The starting design was a nanobody that sat against a DUF4440 domain-containing protein from Gammaproteobacteria, using all three CDR loops.

Target: MSEILESEIREQEDNLRRAMLSSDIARLDQALAENLIFTNHLGQRVDKCMDLEAHKAGLLRLTSIELSGQRILVSGQNTAVVSVKADIEGTYSGHPAGGRFAFTRVWSKDSGQWQVIAAHSGIVA

Starting nanobody: QVQLVESGGGLVQAGGSLRLSCAASGNHYYDNTIGWYRQTPGSQRELVATIYNSIYFGAGNTNYVDSVKGRFTISGDNAKNTVYLQMSSLKPEDTAVYYCNLRTFDIVRREEYDYWGQGTQVTVSS

Backbone model:
Amino acid sequence: MSEILESEIREQEDNLRRAMLSSDIARLDQALAENLIFTNHLGQRVDKCMDLEAHKAGLLRLTSIELSGQRILVSGQNTAVVSVKADIEGTYSGHPAGGRFAFTRVWSKDSGQWQVIAAHSGIVA
Amino acid sequence: QVQLVESGGGLVQAGGSLRLSCAASGNHYYDNTIGWYRQTPGSQRELVATIYNSIYFGAGNTNYVDSVKGRFTISGDNAKNTVYLQMSSLKPEDTAVYYCNLRTFDIVRREEYDYWGQGTQVTVSS
């Protein structure tokens, strides 16, 4: 049971990664909850609308996301927490936008599909 | 409404050091450039140093005017919403009112906003 849910979350994490790489607005919209709480590496709150606009406007362009050290904690049947490191390459508004980051994401299936309801990113030195 | 409060100015002898602080409060920041400018009476404000932060995967791109390169360092502490200007090897020519500036970009509206502090006096005696 837990292995099945973990497998689902690994697939969702990979779908999210690919959607970010291709700036796939429709898939990002599906993967992110309307009430998403995201706190970034600068301590700023970024909501779903701002995240989608960054991709839609072509401001954020990611060219590589390499994941490592993924850990998945399944809680009940509808919730999972992911901790993962990412080596990221890309640009934002023409400036380099990359580095090594650690993410914590909370996935929920309460809406009927897996969506990210919370996330935090931090810089790994 | 964003508020910027500078501190750390004062009187120092030539060759000395000071650290200026700029604490920001108020509205949410997304993309931002935080900078220090300085002004002497009768002149326009001139850029001293900036640090650019992006909401995505980038931080700490700095820029300096040539006259302060190697002597001044700009840095940030995002946990405290504070930017610092470490000034070393100070010269009488560095005497000025130093202002903190925050320039932000609203990604949804595609608009730029500009905020200034009240200034802090730096006086370098010979």
């Amino acid at each position: 049971m837990s292995e099945i849910l973990e497998s689902e979350i690994r697939e969702q994490e990979d779908n999210l990664r690919r959607a970010m790489l291709s700036s796939d607005i429709a898939r990002l919209d599906q993967a992110l909850a309307e009430n998403l709480i995201f706190t970034n590496h600068l301590g700023q709150r970024v909501d779903k609308c701002m995240d989608l606009e960054a991709h839609k406007a072509g401001l954020l362009r990611l060219t590589s996301i390499e994941l490592s050290g993924q850990r998945i904690l399944v809680s009940g049947q509808n919730t999972a927490v992911v901790s993962v490191k990412a080596d990221i390459e890309g640009t934002y508004s023409g400036h380099p936008a990359g580095g090594r980051f650690a993410f914590t994401r909370v996935w929920s299936k309460d809406s009927g599909q897996w969506q990210v309801i919370a996330a935090h990113s931090g810089i790994v030195a | 409404q964003v508020q910027l409060v500078e501190s750390g100015g004062g009187l120092v002898q030539a060759g000395g050091s000071l650290r200026l602080s700029c604490a920001a409060s108020g509205n949410h920041y997304y993309d931002n450039t935080i900078g220090w400018y300085r002004q002497t009476p009768g002149s326009q404000r001139e850029l001293v140093a900036t640090i650019y932060n992006s909401i995505y995967f980038g931080a700490g791109n700095t820029n300096y005017v040539d006259s302060v390169k190697g002597r001044f360092t700009i840095s940030g502490d995002n946990a405290k919403n504070t930017v610092y200007l470490q000034m070393s090897s100070l010269k009488p020519e560095d005497t000025a009112v130093y202002y903190c500036n925050l320039r932000t970009f609203d990604i949804v509206r595609r608009e730029e906003y500009d905020y200034w502090g009240q200034g802090t006096q730096v006086t370098v005696s010979s």

None of these nanobodies was made or assayed; both structures and binding effects are predictions. Numbering is sequential along each chain, not an antibody scheme.

In CDR2, Y56 hydrogen-bonded to target D51, and F57 lay against a hydrophobic patch including target L60, I88 and F101. CDR1 bonded to target Q44 through its backbone and to target Y92 through D31. In CDR3, I107 and V108 rested on the helix carrying target M50.

## Mutant 1: S54->N/G58->P

With S54->N/G58->P in CDR2, predicted affinity increased. N54 kept serine's contact with target Y92. Glycine had only grazed the surface, whereas P58 sat against target F101 and I123. Proline may add nonpolar contact and stiffen the loop, though neither replacement was tried alone. Both were carried forward.

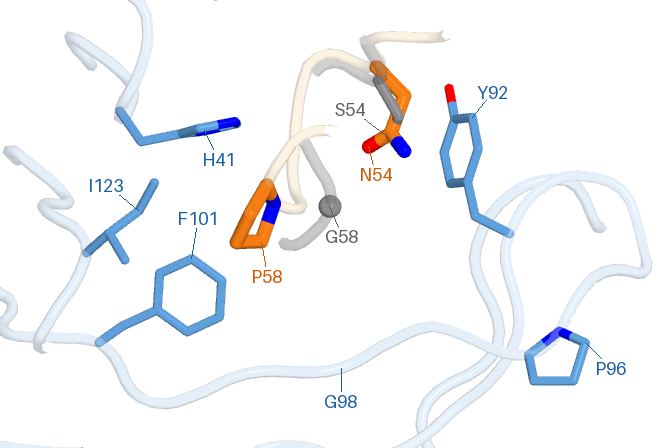
S54->N/G58->P near target Y92, F101 and I123, with old side chains gray, new ones orange and target residues blue. Dashes in these pictures mark polar contacts in a single prediction; only those that persist from model to model count as bonds in the text.

## Mutant 2: D31->L

D31->L in CDR1 was expected to reduce affinity sharply. Aspartate had both touched and hydrogen-bonded to target Y92, and the mutant had no reliable bound structure. Leucine cannot form that side-chain bond, a likely reason for the loss.

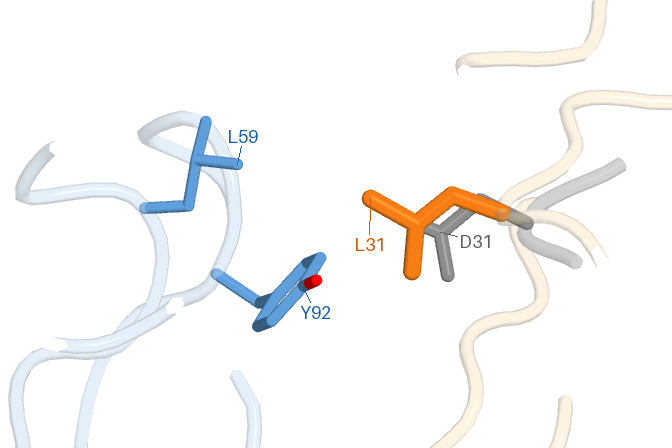
D31->L beside target L59 and Y92.

## Mutant 3: I55->L/P58->L

The CDR2 mutant I55->L/P58->L was predicted to bind more weakly than the best design so far. I55 had contacted target N40 and V46, and P58 target F101 and I123. Losing proline's ring may have loosened the loop, but the mutant's placement was uncertain and either replacement could be responsible.

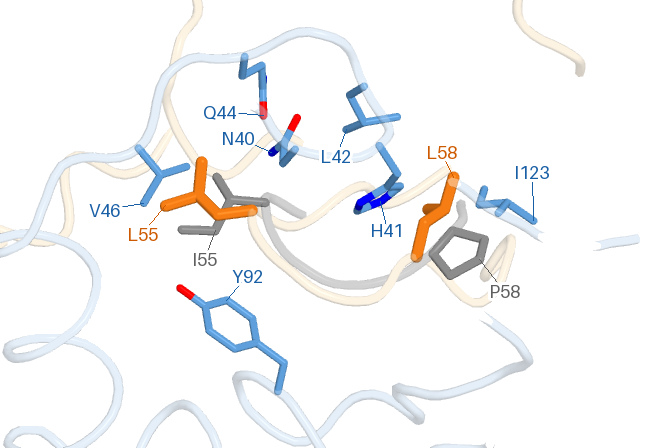
I55->L/P58->L with target N40, V46 and I123.

## Mutant 4: N54->Y/I107->H

Predicted affinity decreased with N54->Y/I107->H. N54 had touched target Y92, while I107 in CDR3 had leaned on target E53, A54 and L59. No dependable complex emerged. The more polar histidine may suit that surface poorly, although the bulky tyrosine could also have contributed.

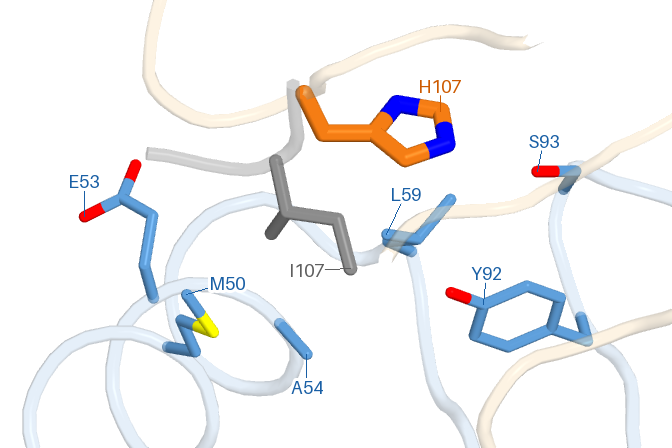
I107->H near target E53, A54 and L59.

## Mutant 5: Y56->R/F57->W

Y56->R/F57->W was expected to reduce affinity greatly. The original CDR2 rings had covered a largely nonpolar area including target L60, I88, Y92 and F101. The mutant could not be placed with confidence. Burying arginine's charge, fitting the larger tryptophan, or both may have been costly.

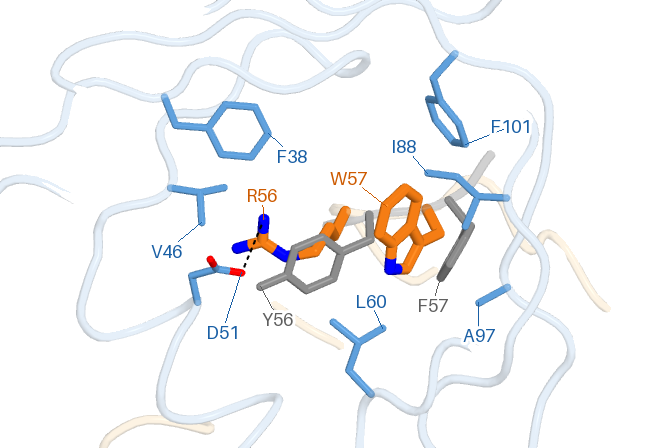
Y56->R/F57->W among target D51, L60, I88 and F101.

## Mutant 6: Y56->M/V108->I

With Y56->M/V108->I, the nanobody was predicted to bind more weakly. I108 kept valine's contacts with target C49 and M50. M56 touched target F38, D51 and L60 but lacked tyrosine's hydrogen bond, and neighbouring F57 lost its hold on target H41, Y92 and A97. That points to position 56 without isolating it.

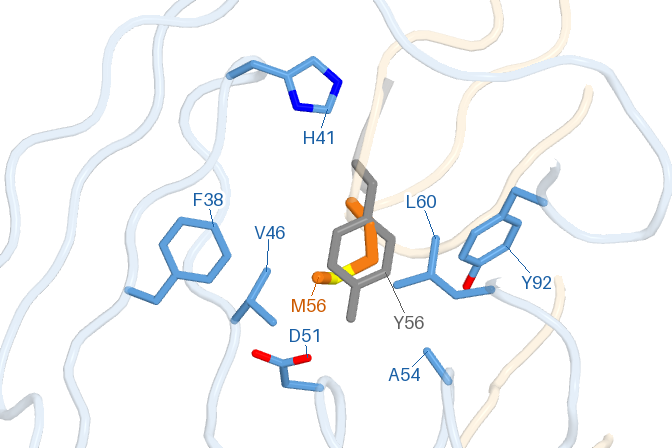
Y56->M with target F38, D51 and L60.

## Mutant 7: N54->F/F57->G

Predicted affinity fell with N54->F/F57->G in CDR2. F54 reached target H95 as well as Y92. G57 retained the backbone bond to target H41 but left the hydrophobic patch uncovered, and binder I107 lost target A54 and L59. The missing ring probably outweighed any gain.

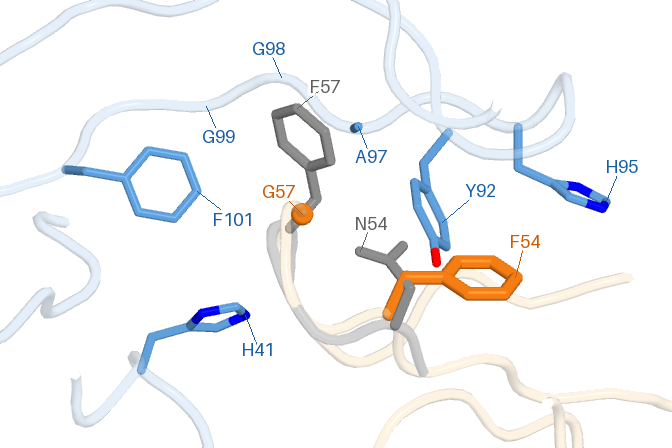
N54->F/F57->G near target H41, Y92, H95 and F101.

## Mutant 8: Y52->D/N54->F

Y52->D/N54->F in CDR2 left predicted affinity about the same. Y52 had only brushed the target, and D52 made no lasting contact. F54 stayed against target Y92 and added a backbone bond to target H41. Gains and losses elsewhere may have cancelled out, and the pair was not kept.

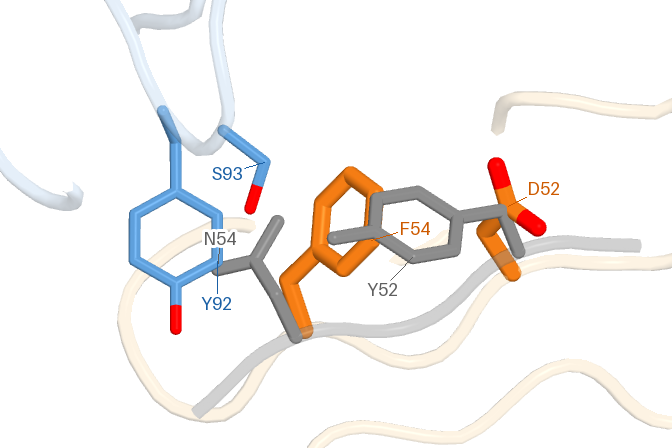
Y52->D/N54->F beside target Y92 and S93.

## Mutant 9: I107->N

I107->N in CDR3 was expected to reduce affinity substantially. Isoleucine had rested on target E53, A54 and L59, whereas asparagine gave no trustworthy binding arrangement. This single replacement suggests that the position needs a hydrophobic side chain, consistent with the histidine in mutant 4.

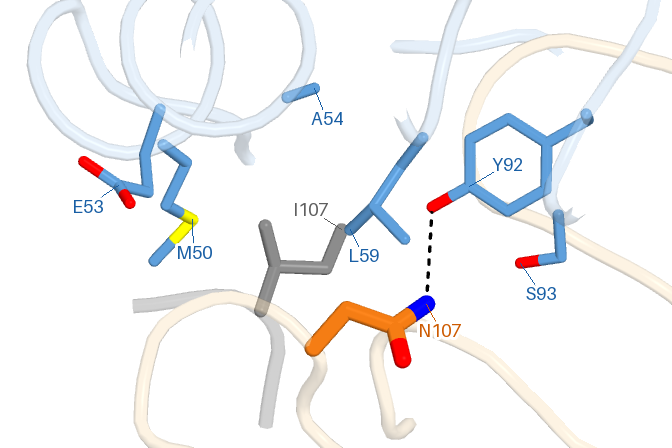
I107->N facing target E53, A54 and L59.

## Mutant 10: Y52->L/Y56->R

The CDR2 mutant Y52->L/Y56->R was predicted to bind far more weakly, and its position on the target was unresolved. Y52 had been peripheral, while Y56 had bonded to target D51 amid nonpolar neighbours. Arginine, shared with mutant 5, was the likelier cause despite the nearby negative charge.

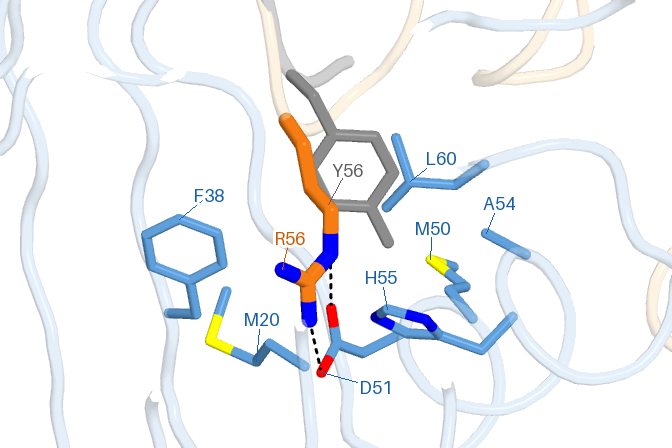
Y56->R among target F38, D51, A54 and L60.

## Mutant 11: Y29->D

Y29->D in CDR1 was expected to enhance affinity. Y29 had made a backbone bond to target Q44. D29 instead lay against that residue and hydrogen-bonded to the backbone of target R45, while binder H28 and Y30 gained backbone bonds to Q44. A short hydrogen-bond acceptor may help align the loop with this target strand. D29 was carried forward.

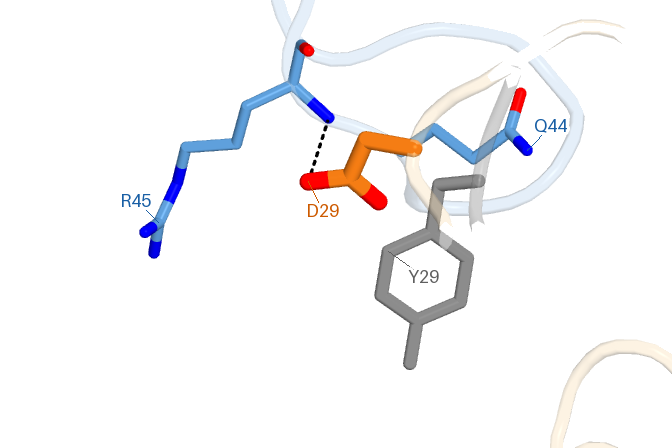
Y29->D beside target Q44 and R45.

## Mutant 12: N54->T

With N54->T in CDR2, predicted affinity decreased relative to the best design so far, now mutant 11. Both side chains touched target Y92, so the contacts did not explain the difference.

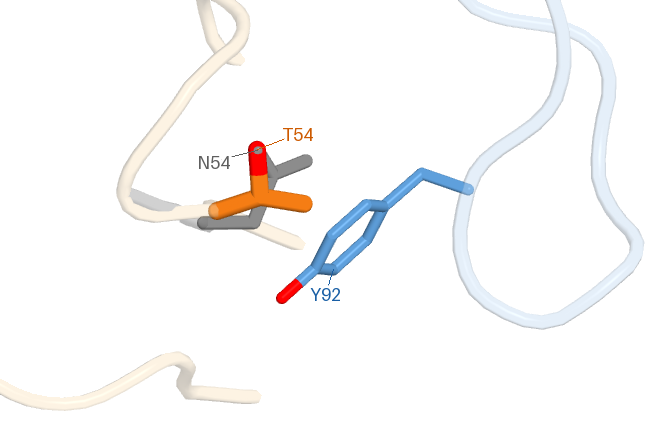
N54->T next to target Y92.

## Mutant 13: N32->Y/I55->L

The N32->Y/I55->L mutant was predicted to bind more tightly. Position 32 in CDR1 remained at the fringe of the interface. L55 in CDR2 kept the backbone bond to target N40 and the contact with V46, and also reached target Q44 and M50. Leucine's shape may fit better here, which would implicate P58->L in mutant 3, but a contribution from Y32 could not be excluded. Both replacements were kept.

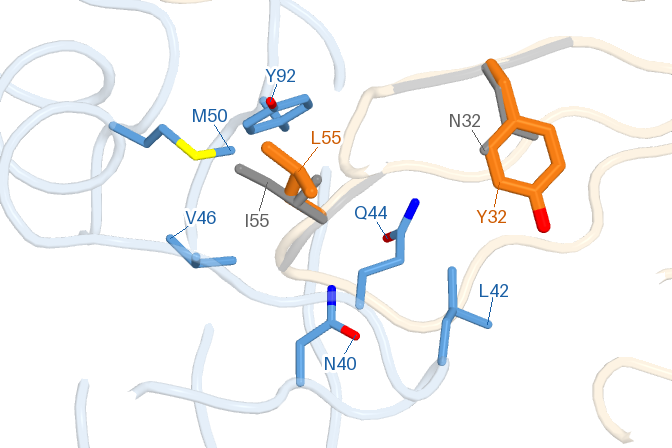
N32->Y/I55->L with target N40, Q44, V46 and M50.

## Mutant 14: D31->L/L55->I

Predicted affinity dropped steeply with D31->L/L55->I, and no convincing complex formed. The pair removed the carboxylate bonded to target Y92 and the leucine that had reached target Q44 and M50. Judging from mutant 2, D31->L alone could account for this.

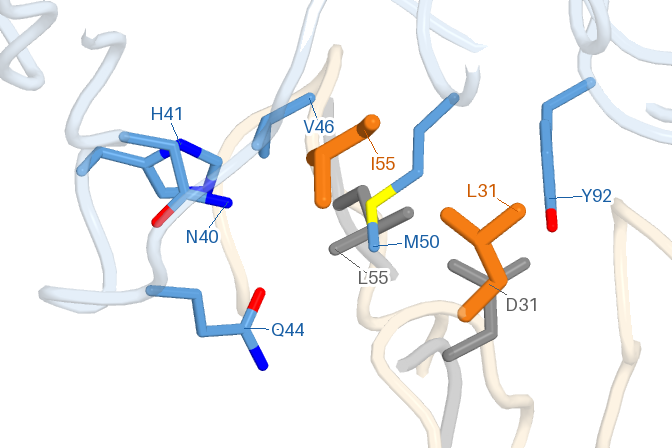
D31->L/L55->I near target Q44, V46, M50 and Y92.

## Mutant 15: T104->L

T104->L in CDR3 was expected to leave affinity essentially unchanged. Neither side chain held a consistent contact with the target, which probably explains the indifference. Threonine stayed.

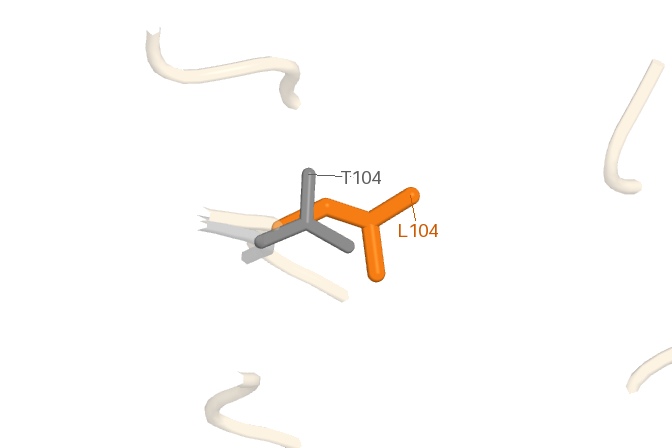
T104->L, with no target residue close enough to draw.

## Mutant 16: D29->P/L55->F

With D29->P/L55->F, the nanobody was predicted to bind more weakly. P29 made a backbone bond to target Q44, but binder H28 and Y30 lost theirs, and Y30 took over the bond to target R45. F55 traded target Q44 and M50 for A54 and Y92. Either the rearranged CDR1 or the larger ring could have been responsible.

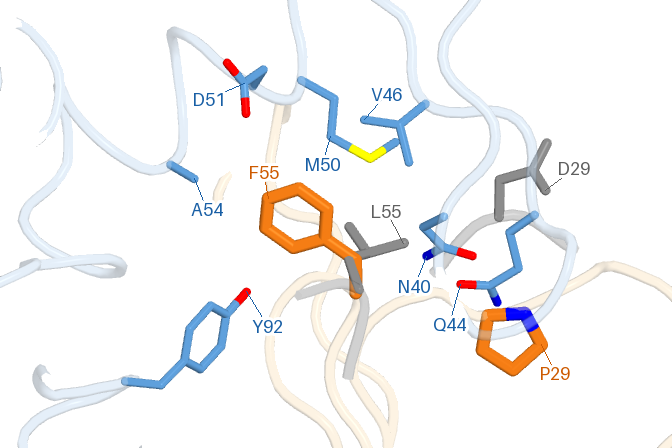
D29->P/L55->F with target Q44, V46, M50, A54 and Y92.

## The final design and what the target favors

Mutant 13 was the best overall, carrying Y29->D/N32->Y/S54->N/I55->L/G58->P. It was predicted to bind far more tightly than the start, with moderate confidence in the modelled interface.

Final nanobody: QVQLVESGGGLVQAGGSLRLSCAASGNHDYDYTIGWYRQTPGSQRELVATIYNNLYFPAGNTNYVDSVKGRFTISGDNAKNTVYLQMSSLKPEDTAVYYCNLRTFDIVRREEYDYWGQGTQVTVSS

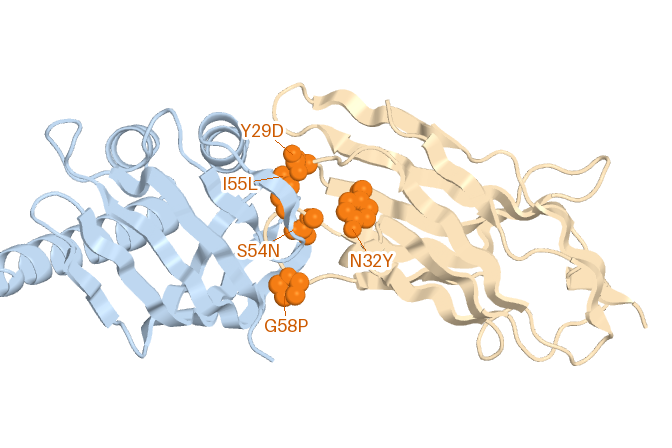
The final complex, with the target pale blue, the binder pale orange and side chains that differ from the start as orange spheres.

The predictions favored a hydrophobic CDR2 core: tyrosine at 56 to bond with target D51, phenylalanine at 57 over target L60, I88 and F101, leucine at 55 against target V46 and M50, and proline at 58 beside target I123. These preferences rested on paired replacements. Single replacements supported aspartate at 29 for the target's Q44–R45 strand, aspartate at 31 for target Y92, asparagine over threonine at 54, and a nonpolar isoleucine at 107 against target A54 and L59.

The predictions argued against removing the hydrogen-bonding group at binder position 31, putting polar side chains at 107, or exchanging the rings at 56 and 57, especially in combinations that put arginine at 56.